# Fitting a nanobody to an XRE family regulator

How does a protein grip a surface that offers few large side chains to hold? This site on an XRE family transcriptional regulator from the Rhizobium/Agrobacterium group mixes alanines and glycines with aromatic rings and charged residues, spread across helices and loops. A binder has to cover the nonpolar patches without leaving buried polar groups unpaired.

The target sequence: MSKSLSSAEHEQLIRMITRKRHAAGYTQEYVSKAIGQHQSYMAKLETGQRRLDVVEYIAISKVIGFDPAAELQVLATQFDLASFRG

The starting nanobody (VHH): DVQLVESGGGLVQAGGSLGLSCAASGTISKYNNMGWYRQAPGKQREMVATSNNVGLTLYADSAKGRFTISRDNAKNTVYLQMNSLKPEDTAVYYCNYVNLGVSTSILKYWGQGTQVTVSS

The predicted pose of the binder on its target:
């Protein structure tokens, strides 16, 4: 659990989400509330303090408006299992 | 590339209404955010309203209750209905398109702008 949260792969996922949110012009608070979470949810996510499950990822994609499947395919192509395991 | 064609600006008396439209063409991503920004003389460009491809909208406080953004995804067109117009709404209104599709870079596009003038 904590290994995934601190991984380069997790950082890549979060960086992509942050870029999409900024481009769309949404604040962290707006996105957090729009998916029914506490106002600090996106801030904690974007600073690496919080894990992101697949359902939360999909919900965020619907609020921000990016293609969740296509973005996962990009991340999967870049994923390095050997690096991730250590 | 994305091209934006704006229409609907003009001169109107305070209390009146105008509708703006903006059609996007070219390399259009299914996933995008479109909207309207405005710039009054001597002021910075500010967001008025935006809408993403699933209909989620965001309004500036100055627009809430008076302006309505809508979109037709089949035509890649966004509309802004402006009611109860005030002289303070006088500005050049710019259409904005943000590509949220798969890309390593996020691309924003702007229209040429359309003048809205509200006389007292």
């Amino acid at each position: 659990m904590s290994k995934s949260l601190s991984s380069a792969e997790h950082e890549q996922l979060i960086r992509m989400i942050t870029r999409k949110r900024h481009a769309a012009g949404y604040t962290q608070e707006y996105v957090s509330k729009a998916i029914g979470q506490h106002q600090s949810y996106m801030a904690k996510l974007e600073t690496g303090q919080r894990r992101l499950d697949v359902v939360e990822y999909i919900a965020i994609s619907k609020v921000i408006g990016f293609d969740p499947a296509a973005e996962l395919q990009v991340l999967a192509t870049q994923f390095d299992l050997a690096s991730f395991r250590g | 590339d994305v091209q934006l064609v704006e229409s609907g600006g003009g001169l109107v008396q305070a209390g009146g209404s105008l509708g703006l439209s903006c059609a996007a063409s070219g390399t259009i991503s299914k996933y995008n955010n479109m909207g309207w920004y405005r710039q009054a003389p001597g002021k910075q460009r500010e967001m008025v309203a935006t809408s993403n491809n699933v209909g989620l909208t965001l309004y500036a406080d100055s627009a809430k209750g008076r302006f309505t953004i809508s979109r037709d995804n089949a035509k890649n067109t966004v509309y802004l209905q402006m009611n109860s117009l005030k002289p303070e709404d006088t500005a050049v209104y710019y259409c904005n398109y943000v590509n949220l599709g798969v890309s390593t870079s996020i691309l924003k596009y702007w229209g040429q702008g359309t003048q809205v003038t509200v006389s007292s």

Every complex here is a computed model, and every binding outcome is a prediction rather than a measurement. Residues are numbered sequentially along each chain, not by an antibody scheme. Substitutions are always in the binder, in or beside its recognition loops, CDR1 to CDR3.

## Design 1: Leu56Phe and Leu100Met

Leu56 in CDR2 rests on target Val63, and Leu100 in CDR3 on target Ala24 and Gly65. Replacing both is predicted to boost binding, making this the current lead.

Phe56 adds target Tyr26 and Ala34, while Met100 lies against target Lys20, Ala23 and Gly65. Broader nonpolar contact probably helps, though either substitution could be responsible.

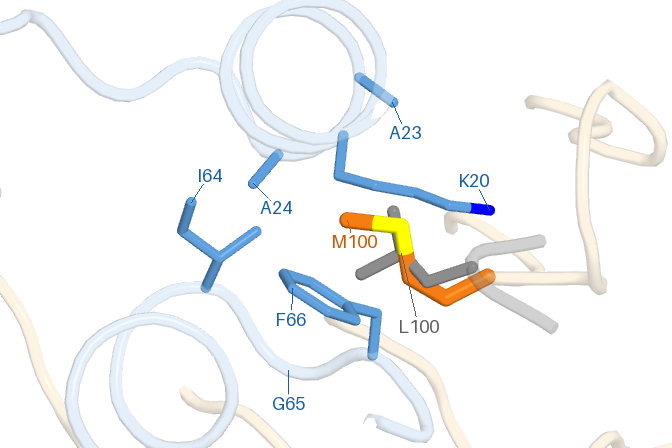
Leu100Met near target Lys20, Ala23 and Gly65, with the old side chain gray, the new one orange and target residues blue. Dashes in these pictures mark polar contacts in a single prediction; some don't hold up in repeat predictions, and the text doesn't count them.

## Design 2: Asn33Tyr and Tyr59Phe

Asn33 in CDR1 hydrogen-bonds to target Tyr26; Tyr59 in CDR2 grazes target Tyr30. The pair comes out behind in the prediction.

Tyr33 gains contacts with target Ala24 and Ile64, but Phe59 makes no lasting contact, and binder Thr50 and Asn52 each lose a hydrogen bond. The new ring may crowd its neighbors.

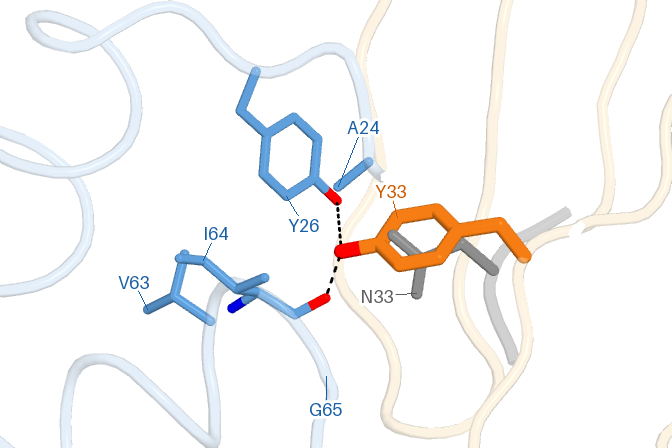
Asn33Tyr near target Ala24, Tyr26 and Ile64.

## Design 3: Leu58Tyr and Val98Thr

Leu58 in CDR2 lies against target Tyr26 and Tyr30, and Val98 in CDR3 against target Ala23. Predicted binding is essentially unchanged, so the current lead stays.

Both replacements keep the same partners, suggesting that their hydroxyls add little.

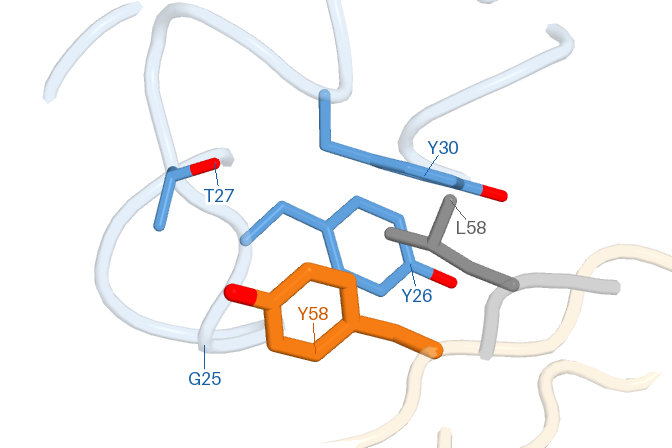
Leu58Tyr beside target Tyr26 and Tyr30.

## Design 4: Lys108Pro

Lys108 in CDR3 touches target Ala23. Proline here is expected to reduce affinity.

That contact disappears, along with binder Ser103's backbone hydrogen bonds to target Arg19, Lys20 and Glu71. Proline's constrained backbone may reshape the loop.

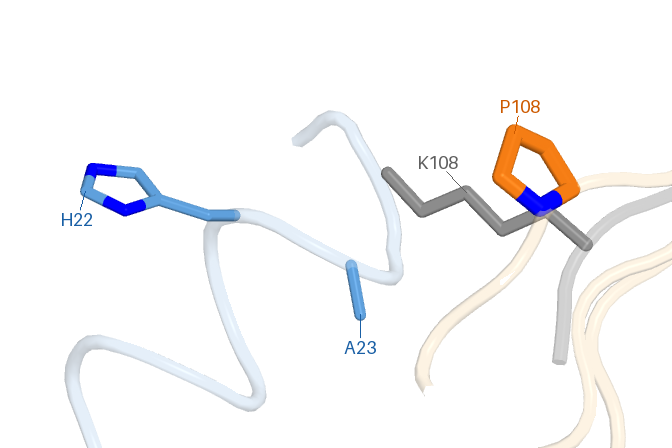
Lys108Pro near target His22 and Ala23.

## Design 5: Tyr31Leu

Tyr31 in CDR1 covers target loop residues Gly65, Phe66 and Asp67. The substitution is predicted to weaken binding.

Leucine retains only target Asp67. A flat ring probably covers this stretch better than a branched chain.

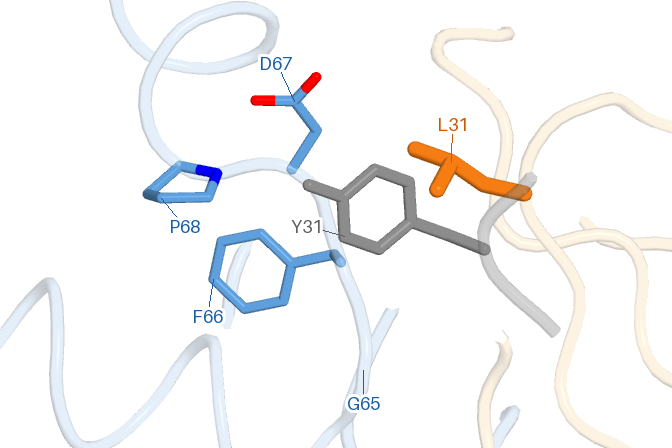
Tyr31Leu beside target Gly65, Phe66 and Asp67.

## Design 6: Phe56Tyr, Val98Gln and Val102Trp

Phe56 contacts target Tyr26, Ala34 and Val63; in CDR3, Val98 meets target Ala23 and Val102 target Ala70. This design is predicted to destabilize the complex severely.

The binder cannot be placed reliably, so contacts offer no explanation. Larger side chains may simply not fit.

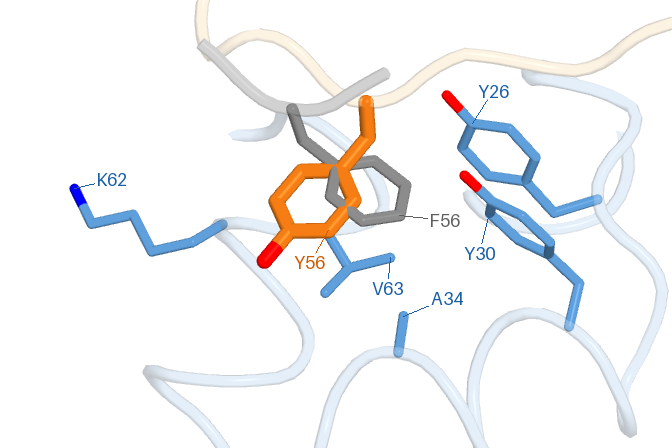
Phe56Tyr with target Tyr26, Ala34 and Val63.

## Design 7: Asn52Val, Phe56His and Met100Phe

Asn52 in CDR2 hydrogen-bonds to the backbone of target Lys62 and Val63, while Phe56 and Met100 pack as in design 1. The combination comes out far behind in the prediction.

Its modeled position is too uncertain to interpret. Valine cannot make asparagine's side-chain hydrogen bonds, which is one possible cause.

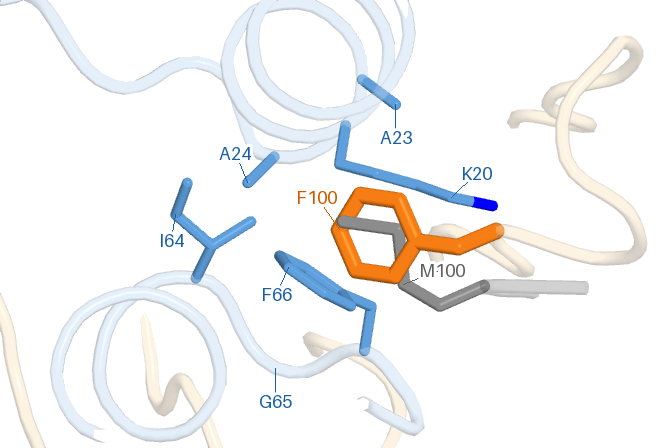
Met100Phe, overlaid on the earlier design's pose, near target Lys20, Ala23 and Gly65.

## Design 8: Tyr31Phe, Val54Leu and Leu58Gln

Tyr31 covers target Gly65 through Asp67, Val54 in CDR2 brushes target Lys62, and Leu58 meets target Tyr26 and Tyr30. Together the substitutions are expected to enhance affinity, and all three join the current lead.

Phe31 keeps its contacts without the hydroxyl, and Leu54 settles against target Lys62. Gln58 retains both tyrosines and adds hydrogen bonds to target Gly25's backbone and Thr27's backbone and side chain. These bonds plausibly contribute, though this design does not isolate them.

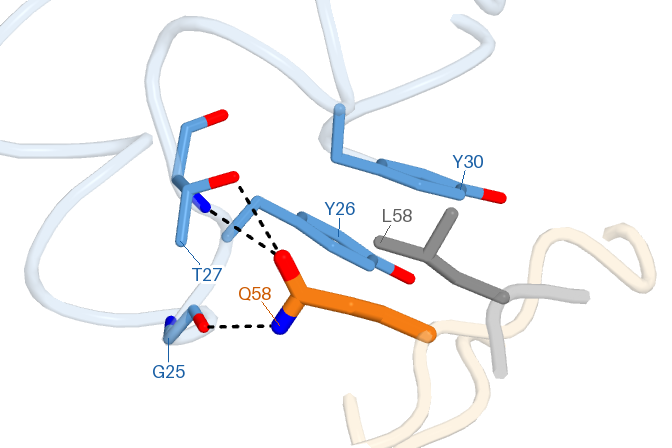
Leu58Gln among target Gly25, Tyr26, Thr27 and Tyr30.

## Design 9: Ser51Ala, Phe56Trp and Met100Leu

Ser51 in CDR2 skims target Tyr26. Phe56 now rests on target Lys62 and Val63, and Met100 on target Lys20 and Ala24. Changing all three is predicted to diminish binding.

Ala51 has no lasting contact, and Leu100 shifts its packing from target Lys20 to Gly65. Trp56 touches more residues, but binder positions 33, 52 and 56 lose hydrogen bonds to target Tyr26, perhaps displaced by the bulkier ring.

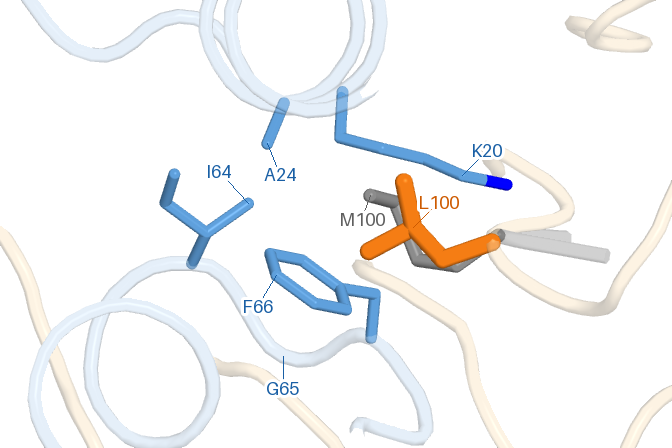
Met100Leu near target Lys20, Ala24 and Gly65.

## Design 10: Gly101Ser and Ser103Thr

Both CDR3 residues make backbone hydrogen bonds: Gly101 to target Lys20, and Ser103 to target Arg19, Lys20 and Glu71. The substitutions are predicted to weaken binding.

Ser101 keeps its bond, but Thr103 disengages. The loop may have little room for added bulk.

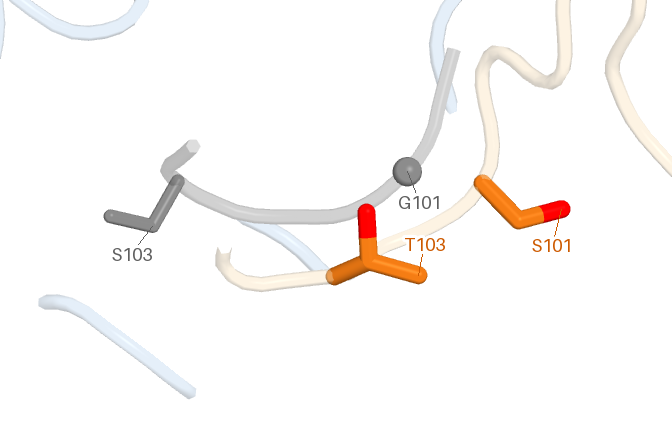
Ser103Thr and Gly101Ser, with the old binder overlaid on the new pose and no target residue close enough to draw.

## Design 11: Thr57Phe, Gln58Tyr and Val102Ile

Thr57 in CDR2 bonds through its backbone to target Tyr30, Gln58 bonds to target Gly25 and Thr27, and Val102 touches target Ala70. The design comes out about level in the prediction and is not kept.

Phe57 and Ile102 preserve those contacts. Tyr58 loses the hydrogen bonds but packs against target Thr27 as well as both tyrosines, which may compensate.

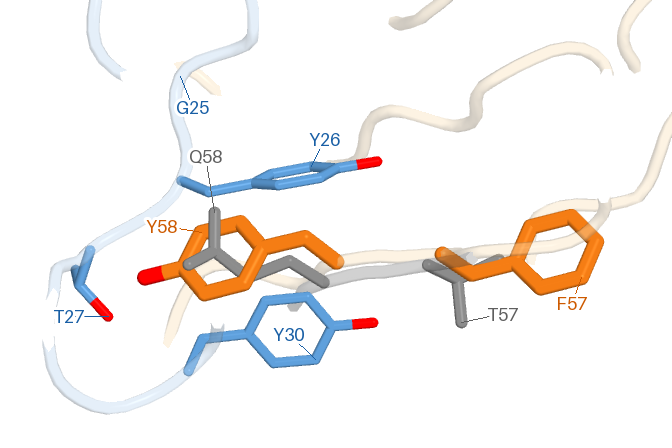
Gln58Tyr and Thr57Phe near target Tyr26, Thr27 and Tyr30.

## Design 12: Phe56Tyr, Gly101Ser and Ser103Asp

Phe56 engages target Tyr26, Lys62 and Val63, while Gly101 and Ser103 tie CDR3 to the target's helices. This design is expected to reduce affinity.

Ser101 holds its bond, but Tyr56 keeps only target Val63, and Asp103 merely grazes target Glu71. Repulsion between the two acids may contribute.

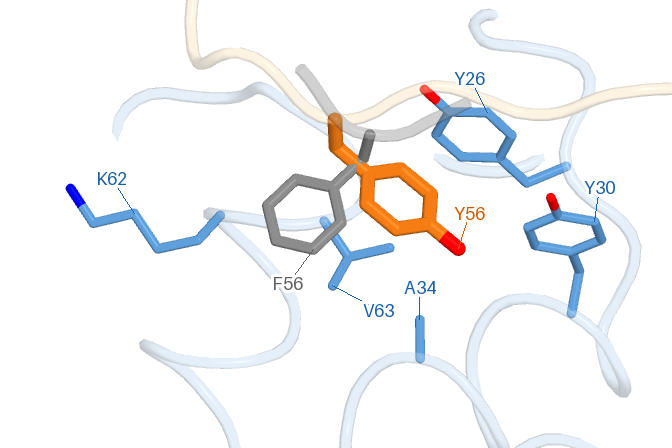
Phe56Tyr near target Tyr26, Lys62 and Val63.

## Design 13: Thr50Tyr

Thr50 in CDR2 only just reaches target Ala24 and Tyr26. Tyrosine is predicted to destabilize the complex.

The ring packs against target Ala24 and Gly25 with nothing lost elsewhere, so the contacts do not explain the result.

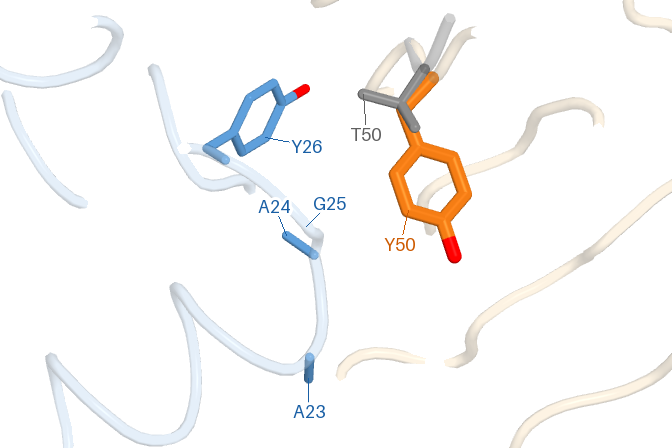
Thr50Tyr beside target Ala24, Gly25 and Tyr26.

## Design 14: Gln58Val

Gln58 hydrogen-bonds to target Gly25 and Thr27 while lying against target Tyr26 and Tyr30. Valine is predicted to diminish binding.

Only the tyrosine contacts survive. Taken with design 11, this suggests that reaching target Thr27 matters, whether by hydrogen bonding or packing.

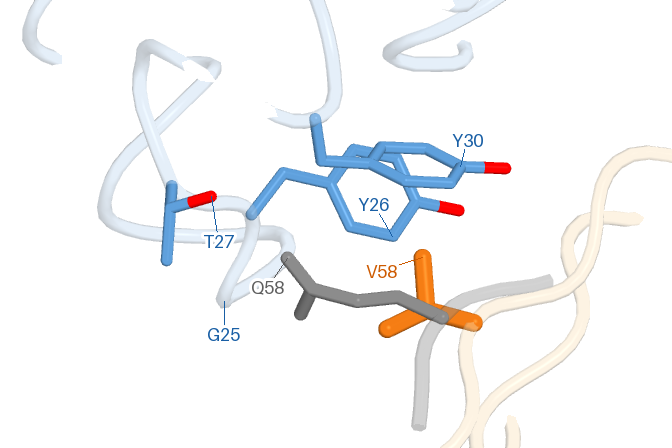
Gln58Val among target Gly25, Tyr26, Thr27 and Tyr30.

## Design 15: Thr104Leu

Thr104 in CDR3 leans on target Arg19. The leucine variant comes out behind in the prediction.

Leu104 keeps that contact, but binder Met100 and Ser103 lose backbone bonds to target Lys20 and Arg19, respectively. The larger side chain may nudge the loop out of alignment.

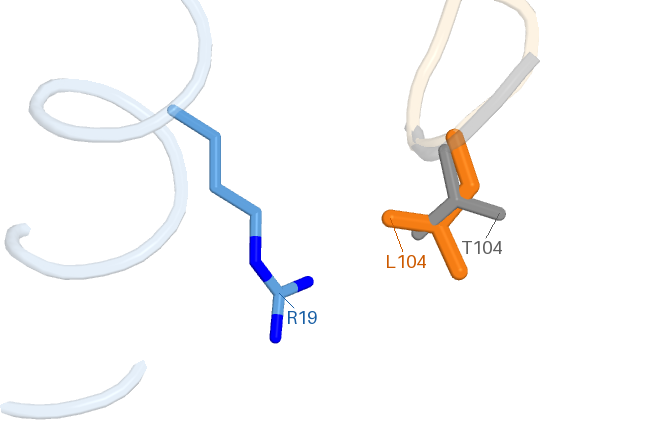
Thr104Leu beside target Arg19.

## Design 16: Thr50Leu

Thr50 makes only glancing contact with target Ala24 and Tyr26. Leucine is predicted to strengthen binding and enters the current lead.

Leu50 packs against target Gly25 and Tyr26, while binder Asn33 moves its hydrogen bond from target Tyr26 to Ile64's backbone. Leucine may fill a gap that threonine leaves open and a rigid tyrosine fits poorly.

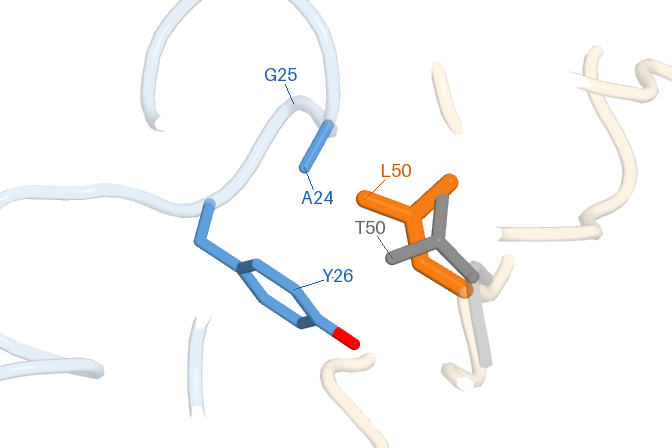
Thr50Leu beside target Ala24, Gly25 and Tyr26.

## Design 17: Met100Pro, Gly101Ala and Ser103Asp

All three original residues make backbone bonds to target Lys20, and Ser103 also bonds to target Arg19 and Glu71. The design is expected to reduce affinity sharply.

Pro100 keeps its bond but shifts its packing to target Phe66. Ala101 loses its bond, and Asp103 holds only target Arg19. Binder Val102, Thr104 and Ile106 also lose contacts, suggesting that the whole loop is disturbed.

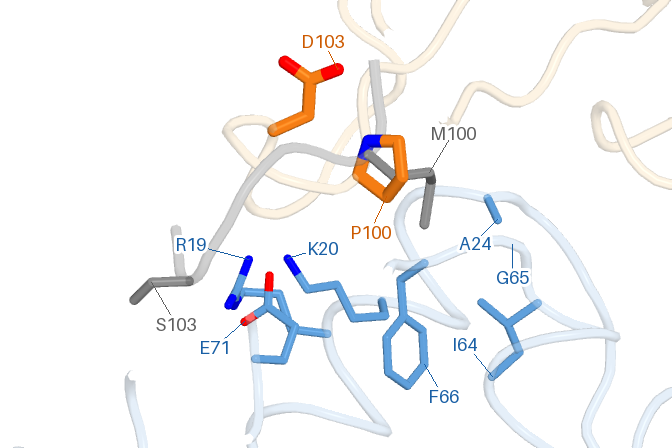
Met100Pro and Ser103Asp near target Arg19, Lys20, Phe66 and Glu71.

## Design 18: Phe31Tyr, Phe56Leu and Ser103Tyr

Phe31 covers target Gly65 through Asp67, Phe56 rests on target Lys62 and Val63, and Ser103 bonds to target Arg19, Lys20 and Glu71. The combination is predicted to weaken binding.

Tyr31 and Tyr103 preserve those contacts, the latter adding target Val74 and Gln78. However, Leu56 loses target Lys62, and binder Gln58 loses its bond to target Gly25. These losses may outweigh the gains.

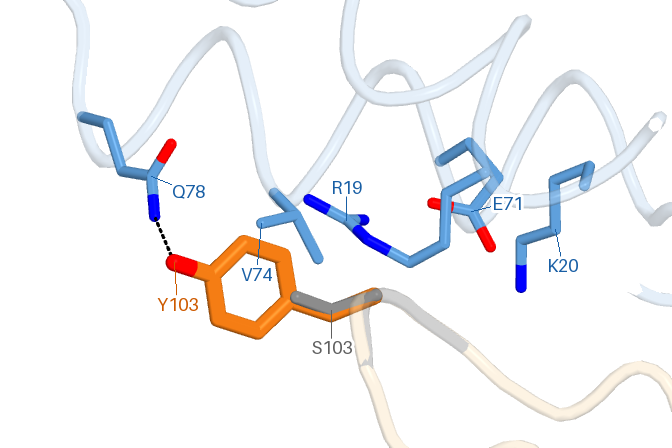
Ser103Tyr near target Arg19, Glu71, Val74 and Gln78.

## What this target wants from a binder

The best design overall is design 16, which comes out far ahead of the start in the prediction and has a confidently modeled interface. It carries Tyr31Phe, Thr50Leu, Val54Leu, Leu56Phe, Leu58Gln and Leu100Met.

Its sequence: DVQLVESGGGLVQAGGSLGLSCAASGTISKFNNMGWYRQAPGKQREMVALSNNLGFTQYADSAKGRFTISRDNAKNTVYLQMNSLKPEDTAVYYCNYVNMGVSTSILKYWGQGTQVTVSS

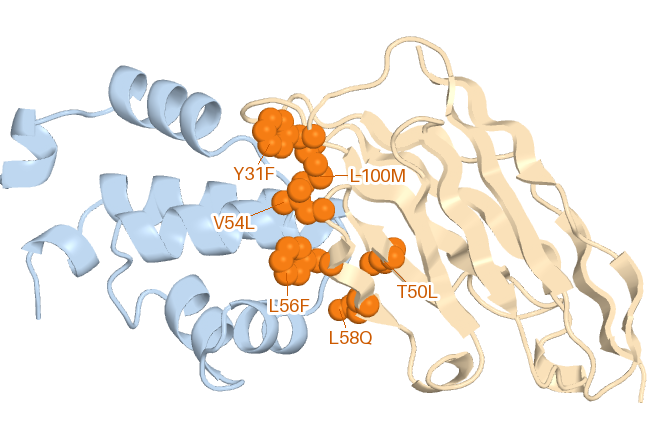
The final complex, with the target pale blue, the binder pale orange and side chains that differ from the start as orange spheres.

In CDR1, the predictions favor an aromatic ring at binder position 31, across target Gly65 through Asp67. In CDR2, they favor leucine at 50, against target Gly25 and Tyr26, and a side chain at 58 that reaches target Thr27, as glutamine does. Binder Leu54, Phe56 and Met100 supply nonpolar packing, while Asn33 and Asn52 pair with target backbone, although none of these five is tested alone.

In CDR3, the predictions favor keeping small residues at Gly101, Ser103 and Thr104, apparently to preserve the loop's backbone bonds to target Arg19, Lys20 and Glu71. They disfavor proline at binder position 108 and tyrosine at 50 and, in combined substitutions, aspartate at 103 or any tested replacement of Phe56. Extra contact alone is a poor guide: the favored designs add packing while keeping most of the hydrogen-bond network in place.